Student: The target is the Pathogenicity locus protein from Burkholderiales: MFSQKSPTTSSSEYTAAIEDLQRIPGVGPSIAQDLYEQGWRRVDELKGVDPQALYQRQCELQGGHVDRCRLYVARCAVYFAESPHPDPEKLKWWNWKHGH

The starting minibinder is: QYTLVYEIEYKDLIVKVYRDDENPNYLVSRLFDKDGSEVDDYADLEFDGRSFTDEDIKEFADTRAEAYAEDIQ

This is the structural model for those sequences.
Amino acid sequence: MFSQKSPTTSSSEYTAAIEDLQRIPGVGPSIAQDLYEQGWRRVDELKGVDPQALYQRQCELQGGHVDRCRLYVARCAVYFAESPHPDPEKLKWWNWKHGH
Amino acid sequence: QYTLVYEIEYKDLIVKVYRDDENPNYLVSRLFDKDGSEVDDYADLEFDGRSFTDEDIKEFADTRAEAYAEDIQ
């Protein structure tokens, strides 16, 4: 008799996604879980995404206002996803408070 | 399991930055009012602190406090 685990694929997909999303500067386990809940699975899926939309989606899931620094992190995350050779200064998410 | 690594006052806020002893590459900030009571903690902001200078941590703390002050307007 073989041991069965309910959705082993889902668990494996979750772990892989969380590890990939945490590559984003300023994204640890908590923010990676937020992005997973939004439906993101890999960093490269953020290419071309509007950072404001990432922030707004999080506000919708939480049912209210979210710390504005999450918008700065979102801007940095999209830049990171779009940049094969990122500028190290642009990986400091607090540098994104003015949108660039 | 957190170690205080930086503290700064910004307007009516005190920002304290901690290193997570279990994940020492990550820093977490918390915000307090001038009476020392923790204000609404919007989120634990996690970031890779391995390459950050003291000046980077100060800029982080200033940005966190500024964002909160603007959000409560």

Tutor: Every structure and binding outcome here comes from computer prediction, not measurement.

Student: Round one mutates the binder with F60K/T63W. Phe60 rests on the target's Trp93 and Trp94, and Thr63 on its Tyr72 and Trp94. What happens?

Tutor: Computed binding goes down, and no reliable pose emerges. A charge beside the tryptophans may be unwelcome, or the added bulk may not fit.

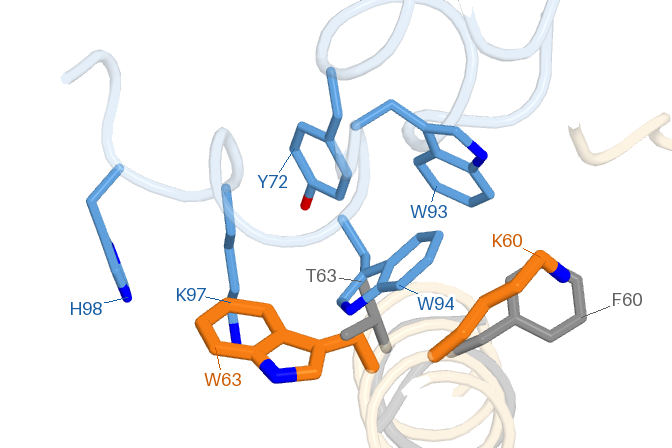
F60K/T63W near target Tyr72, Trp93 and Trp94, with old side chains gray, new ones orange and target residues blue. In every panel, a dashed line is a polar contact in that particular model; the description keeps to bonds found in a majority of the models.

Student: And Y42K/R64F/E70Q? Tyr42 grazes target Asp67, Arg64 salt-bridges it and touches Cys69, and Glu70 pairs with target Arg68.

Tutor: Computed binding holds steady, so the start remains the running best. Lys42 skims target Ser30, Phe64 packs against Cys69, and Gln70 hydrogen-bonds to Arg68. Both salt bridges seem replaceable.

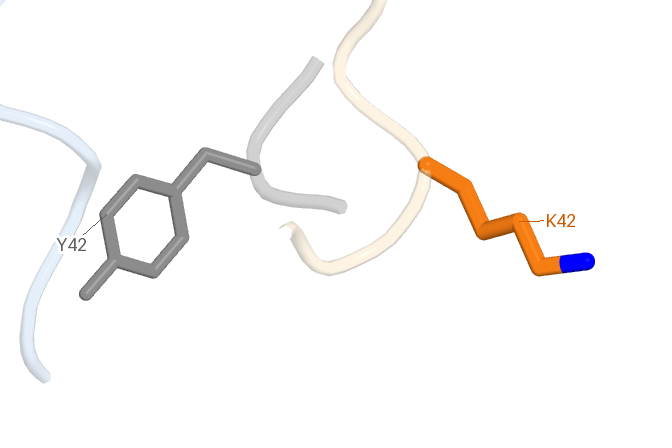
Y42K, with the old binder overlaid on the new pose and no target residue close enough to draw.

Student: What about L45Y/D56V? Leu45 contacts the target's Cys69, Arg70 and Trp93, while Asp56 salt-bridges its Lys92 and touches Trp94.

Tutor: That is inferior by the score, with no trustworthy pose. Valine cannot form the salt bridge, and tyrosine may crowd its site.

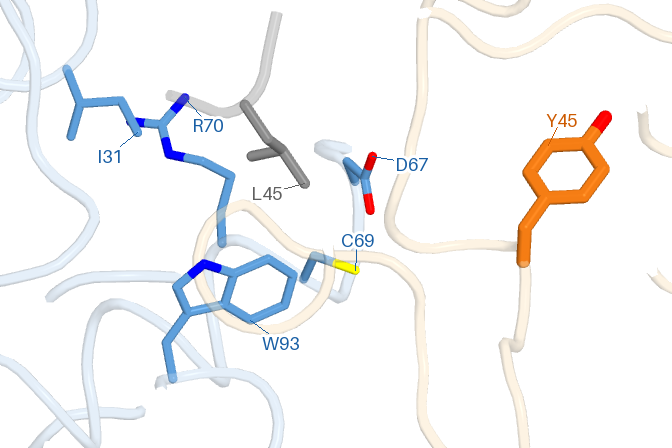
L45Y overlaid on the earlier pose, near target Cys69, Arg70 and Trp93.

Student: Next is Y26E/F60I. Tyr26, on a strand, brushes target Gln22 and Gly28; helical Phe60 lies against the two tryptophans.

Tutor: Computed binding goes up, making this the running best. Glu26 meets target Pro29 and hydrogen-bonds to the backbone of Ser30, while Ile60 retains both tryptophans. The new bond or a better hydrophobic fit could be responsible.

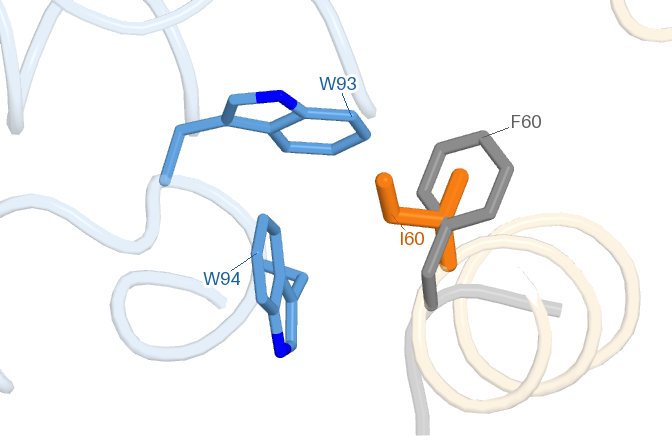
F60I beside target Trp93 and Trp94.

Student: How does Y42E/L45A/I60Y compare? Tyr42 now leans on target His65 and Asp67, Leu45 on Cys69, Arg70 and Trp93, and Ile60 on the tryptophans.

Tutor: By the score, it is inferior. Tyr60 still reaches both tryptophans, but Glu42 only grazes target Gln62 and Ala45 has no stable contact. Lost packing is a plausible cause.

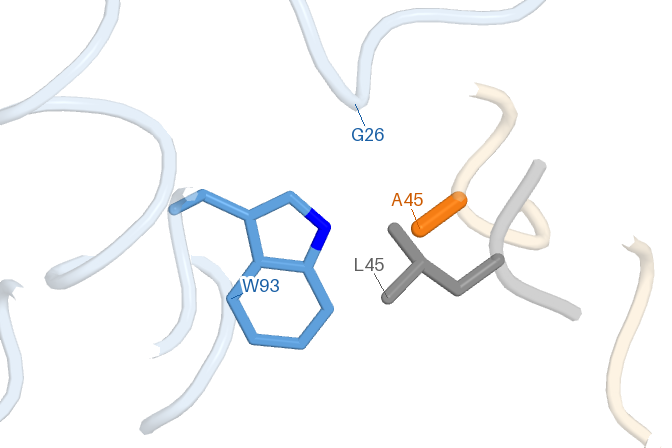
L45A near target Gly26 and Trp93, with the old binder overlaid on the new pose.

Student: And L45E/D48N? Leu45 has those same partners, and Asp48 shares a backbone hydrogen bond with target Gly26.

Tutor: Computed binding hardly moves, so neither mutation is kept. The pose shifts, placing Glu45 against target Ser30 and letting Asn48 hydrogen-bond to Gln22. These contacts may offset the lost ones.

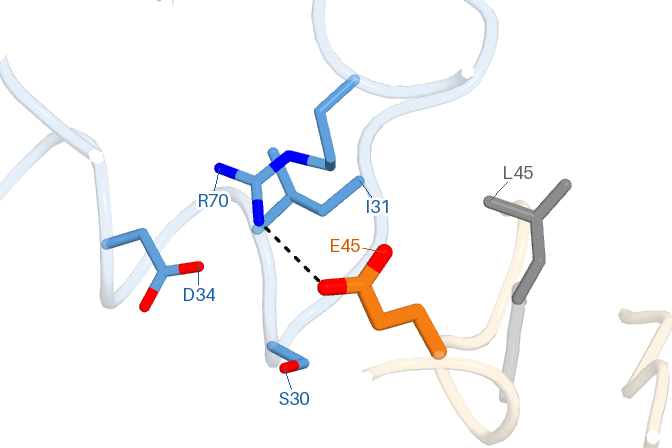
L45E near target Ser30, Ile31 and Arg70, with the old binder overlaid on the new pose.

Student: What of D56I/E59D/E70I? Asp56 pairs with target Lys92, Glu59 hydrogen-bonds to Trp94, and Glu70 now only skims Arg68 and Tyr72.

Tutor: Computed binding goes down sharply, and the pose becomes uncertain. Removing the charge at 56 and shortening 59 may loosen the helix's hold around target Trp94.

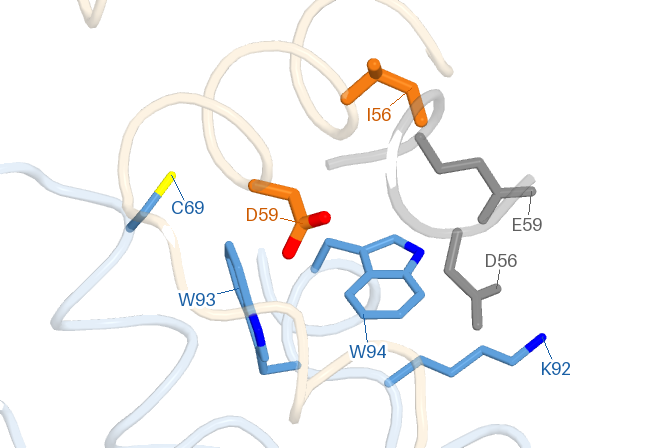
D56I/E59D overlaid on the earlier pose, near target Lys92, Trp93 and Trp94.

Student: Then A67R/D71E. Ala67 sits against target Arg68 and Tyr72; Asp71 hydrogen-bonds to His65 and salt-bridges Arg68.

Tutor: It proves inferior by the score. Binder Arg67 touches Tyr72 but brings positive charge near the target's Arg68, which Glu71 scarcely reaches. Repulsion and the lost polar bonds probably both matter.

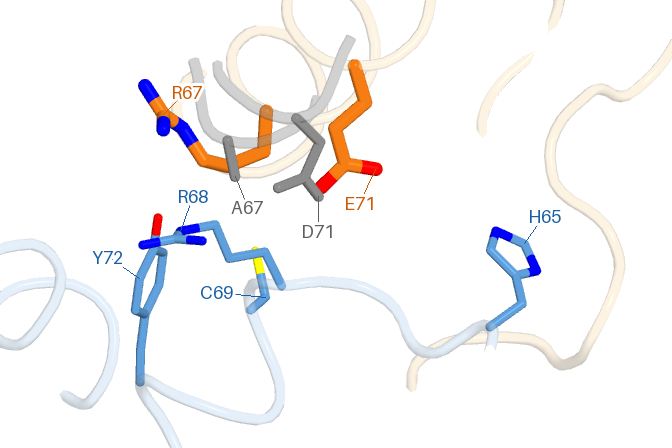
A67R/D71E near target His65, Arg68 and Tyr72.

Student: And D48E/R64N/D71N? Asp48 binds the backbone of target Gly26, Arg64 pairs with Asp67, and Asp71 holds His65 and Arg68.

Tutor: Down goes computed binding. Asn71 keeps His65, but Glu48 and Asn64 make only glancing contacts. Losing the backbone bond and two salt bridges together may be too much.

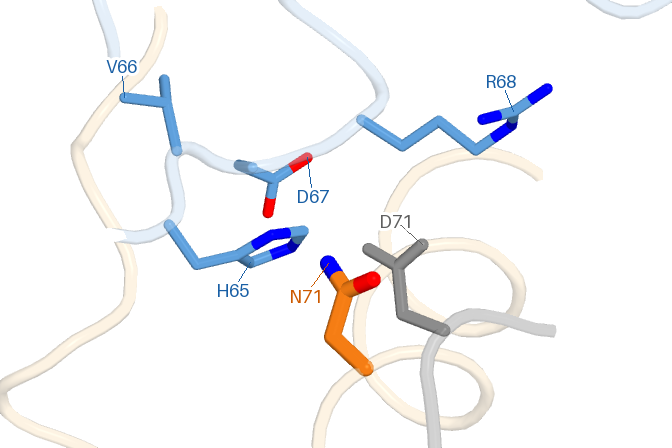
D71N near target His65, Asp67 and Arg68.

Student: How about L45R/F47L? Leu45 packs against target Cys69, Arg70 and Trp93, while Phe47 brushes Gly26 and Trp93.

Tutor: The score is about level, and the running best stands. In a shifted pose, Arg45 hydrogen-bonds to target Gln22 and Leu47 meets Pro25 and Phe80. Again, a charged residue at 45 seems to be accommodated by rearrangement.

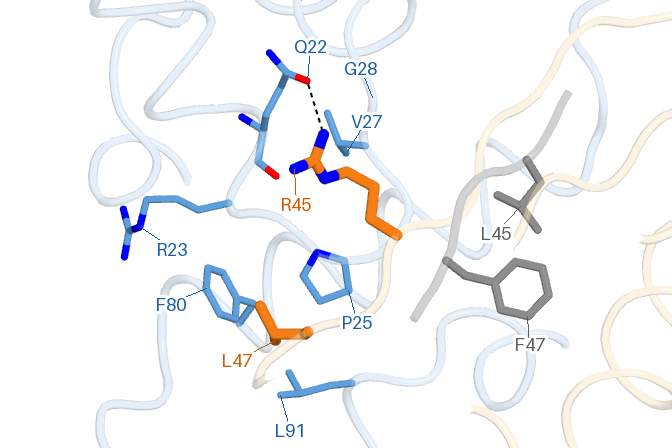
L45R/F47L near target Gln22, Pro25 and Phe80, with the old binder overlaid on the new pose.

Student: And D48P/E70I? Asp48 has its backbone bond to target Gly26, and Glu70 lightly touches Arg68 and Tyr72.

Tutor: Computed binding is essentially unchanged, so neither is adopted. Pro48 loses that bond, while Ile70 packs against Arg68. They may cancel, or both may matter little.

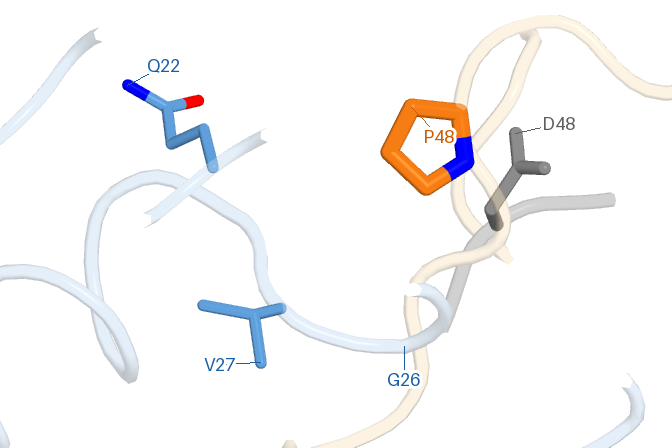
D48P near target Gln22, Gly26 and Val27, with the old binder overlaid on the new pose.

Student: What does D48Y/D56G/E70Y do? Asp48 holds target Gly26, Asp56 holds Lys92 and Trp94, and Glu70 skims Arg68 and Tyr72.

Tutor: It comes out inferior by the score. Tyr48 lies on target Val27 and Gly28, and Tyr70 on Arg68, but Gly56 makes no lasting contact. The extra packing apparently cannot replace what is lost.

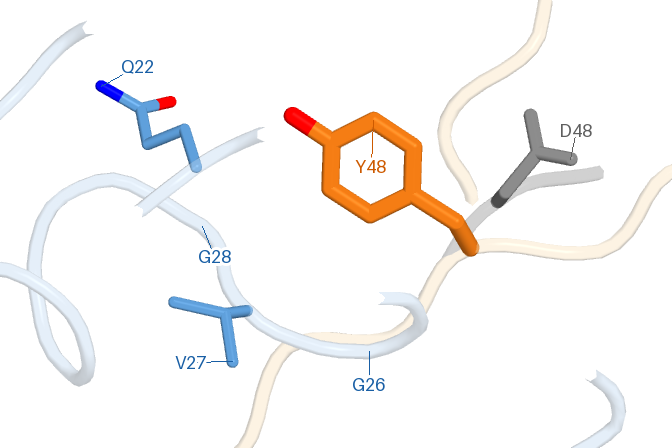
D48Y near target Gly26, Val27 and Gly28, with the old binder overlaid on the new pose.

Student: Now A43F/R64H/E70I. Ala43, in a loop, grazes target Asp67, Arg64 salt-bridges it, and Glu70 brushes Arg68 and Tyr72.

Tutor: Computed binding goes up greatly, and this becomes the running best. Phe43 packs against target His65, His64 hydrogen-bonds to Asp67 and touches Cys69, and Ile70 rests on Arg68. Broader coverage of this patch likely helps. E70I brought no gain in its earlier combinations, which points toward the other two mutations, though none is tested alone.

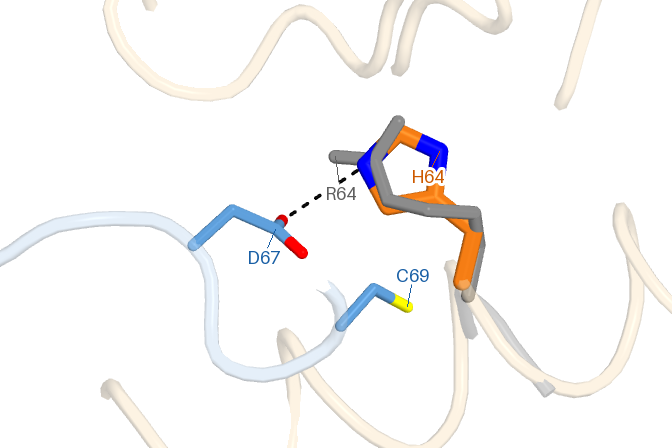
R64H beside target Asp67 and Cys69.

Student: And K34L/E46G? Lys34 has no regular target contact, and Glu46 hydrogen-bonds to target Ser30.

Tutor: This is superior by the score and is carried forward. Leu34 stays clear of the target, and Gly46 just brushes its Ile31. Elsewhere, binder Asn23 gains target Pro29 and binder Thr63 hydrogen-bonds to Lys97. The mutated residues' own contacts don't explain the gain.

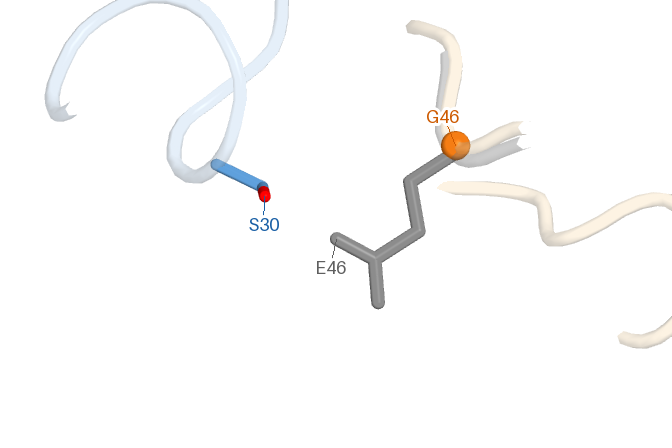
E46G near target Ser30.

Student: What about D56E/A67L? Asp56 engages target Lys92 and Trp94, and Ala67 touches Arg68.

Tutor: Computed binding goes down steeply, leaving no dependable pose. The charge survives at 56, so the longer glutamate may fit poorly, or leucine may crowd the target around Arg68.

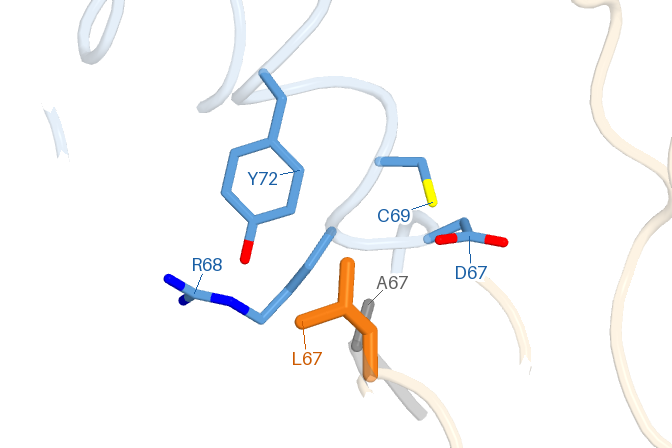
A67L near target Arg68, Cys69 and Tyr72.

Student: And D44I/R50E? Both sit in loops, with Asp44 grazing target Asp67 and Arg50 grazing Gln22.

Tutor: That is far inferior by the score. Ile44 finds target Trp93 and Glu50 has no steady partner. The pose shifts, separating binder Asn23 from Pro29, Phe43 from His65 and Leu45 from Cys69, which probably outweighs the new packing.

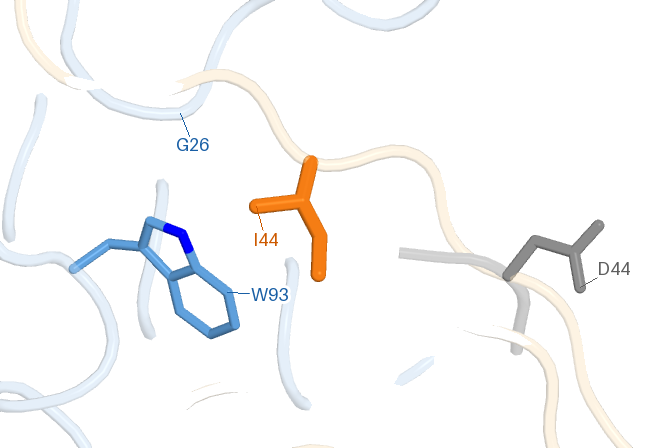
D44I near target Gly26 and Trp93, with the old binder overlaid on the new pose.

Student: Which design is best overall?

Tutor: The one carrying Y26E/K34L/A43F/E46G/F60I/R64H/E70I. Its computed binding is far above the start's, and its interface is confidently predicted: QYTLVYEIEYKDLIVKVYRDDENPNELVSRLFDLDGSEVDDYFDLGFDGRSFTDEDIKEIADTHAEAYAIDIQ

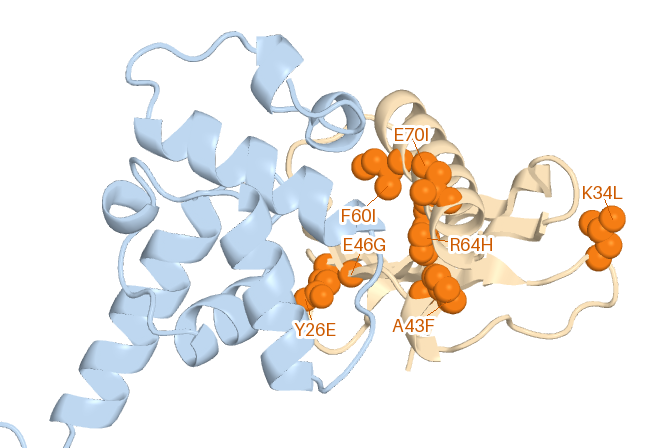
The final complex, with the target pale blue, the binder pale orange and side chains that differ from the start as orange spheres.

Student: So what does this target want from a binder?

Tutor: The predictions favor covering three patches, though mutations always came in groups, so individual preferences are inferred.

Around the target's Trp93 and Trp94, they favor hydrophobic packing from binder Phe52, Leu45 and Ile60. Nearby, Asp56 pairs with target Lys92, while Thr63 and Glu66 meet Lys97.

Along the target's His65 to Cys69, they favor aromatic Phe43, hydrogen-bonding His64, small Ala67 and short, acidic Asp71, with Ile70 against target Arg68.

At the target's Gly26 to Ser30, they favor backbone hydrogen bonds from binder Glu26 and Asp48, with glycine acceptable at 46.

They argue against replacing Asp56 or Asp71, or enlarging Ala67, since every variant doing so loses computed binding. Lysine at 60 with tryptophan at 63 also fares poorly, and new contacts that shift the pose bring no predicted gain.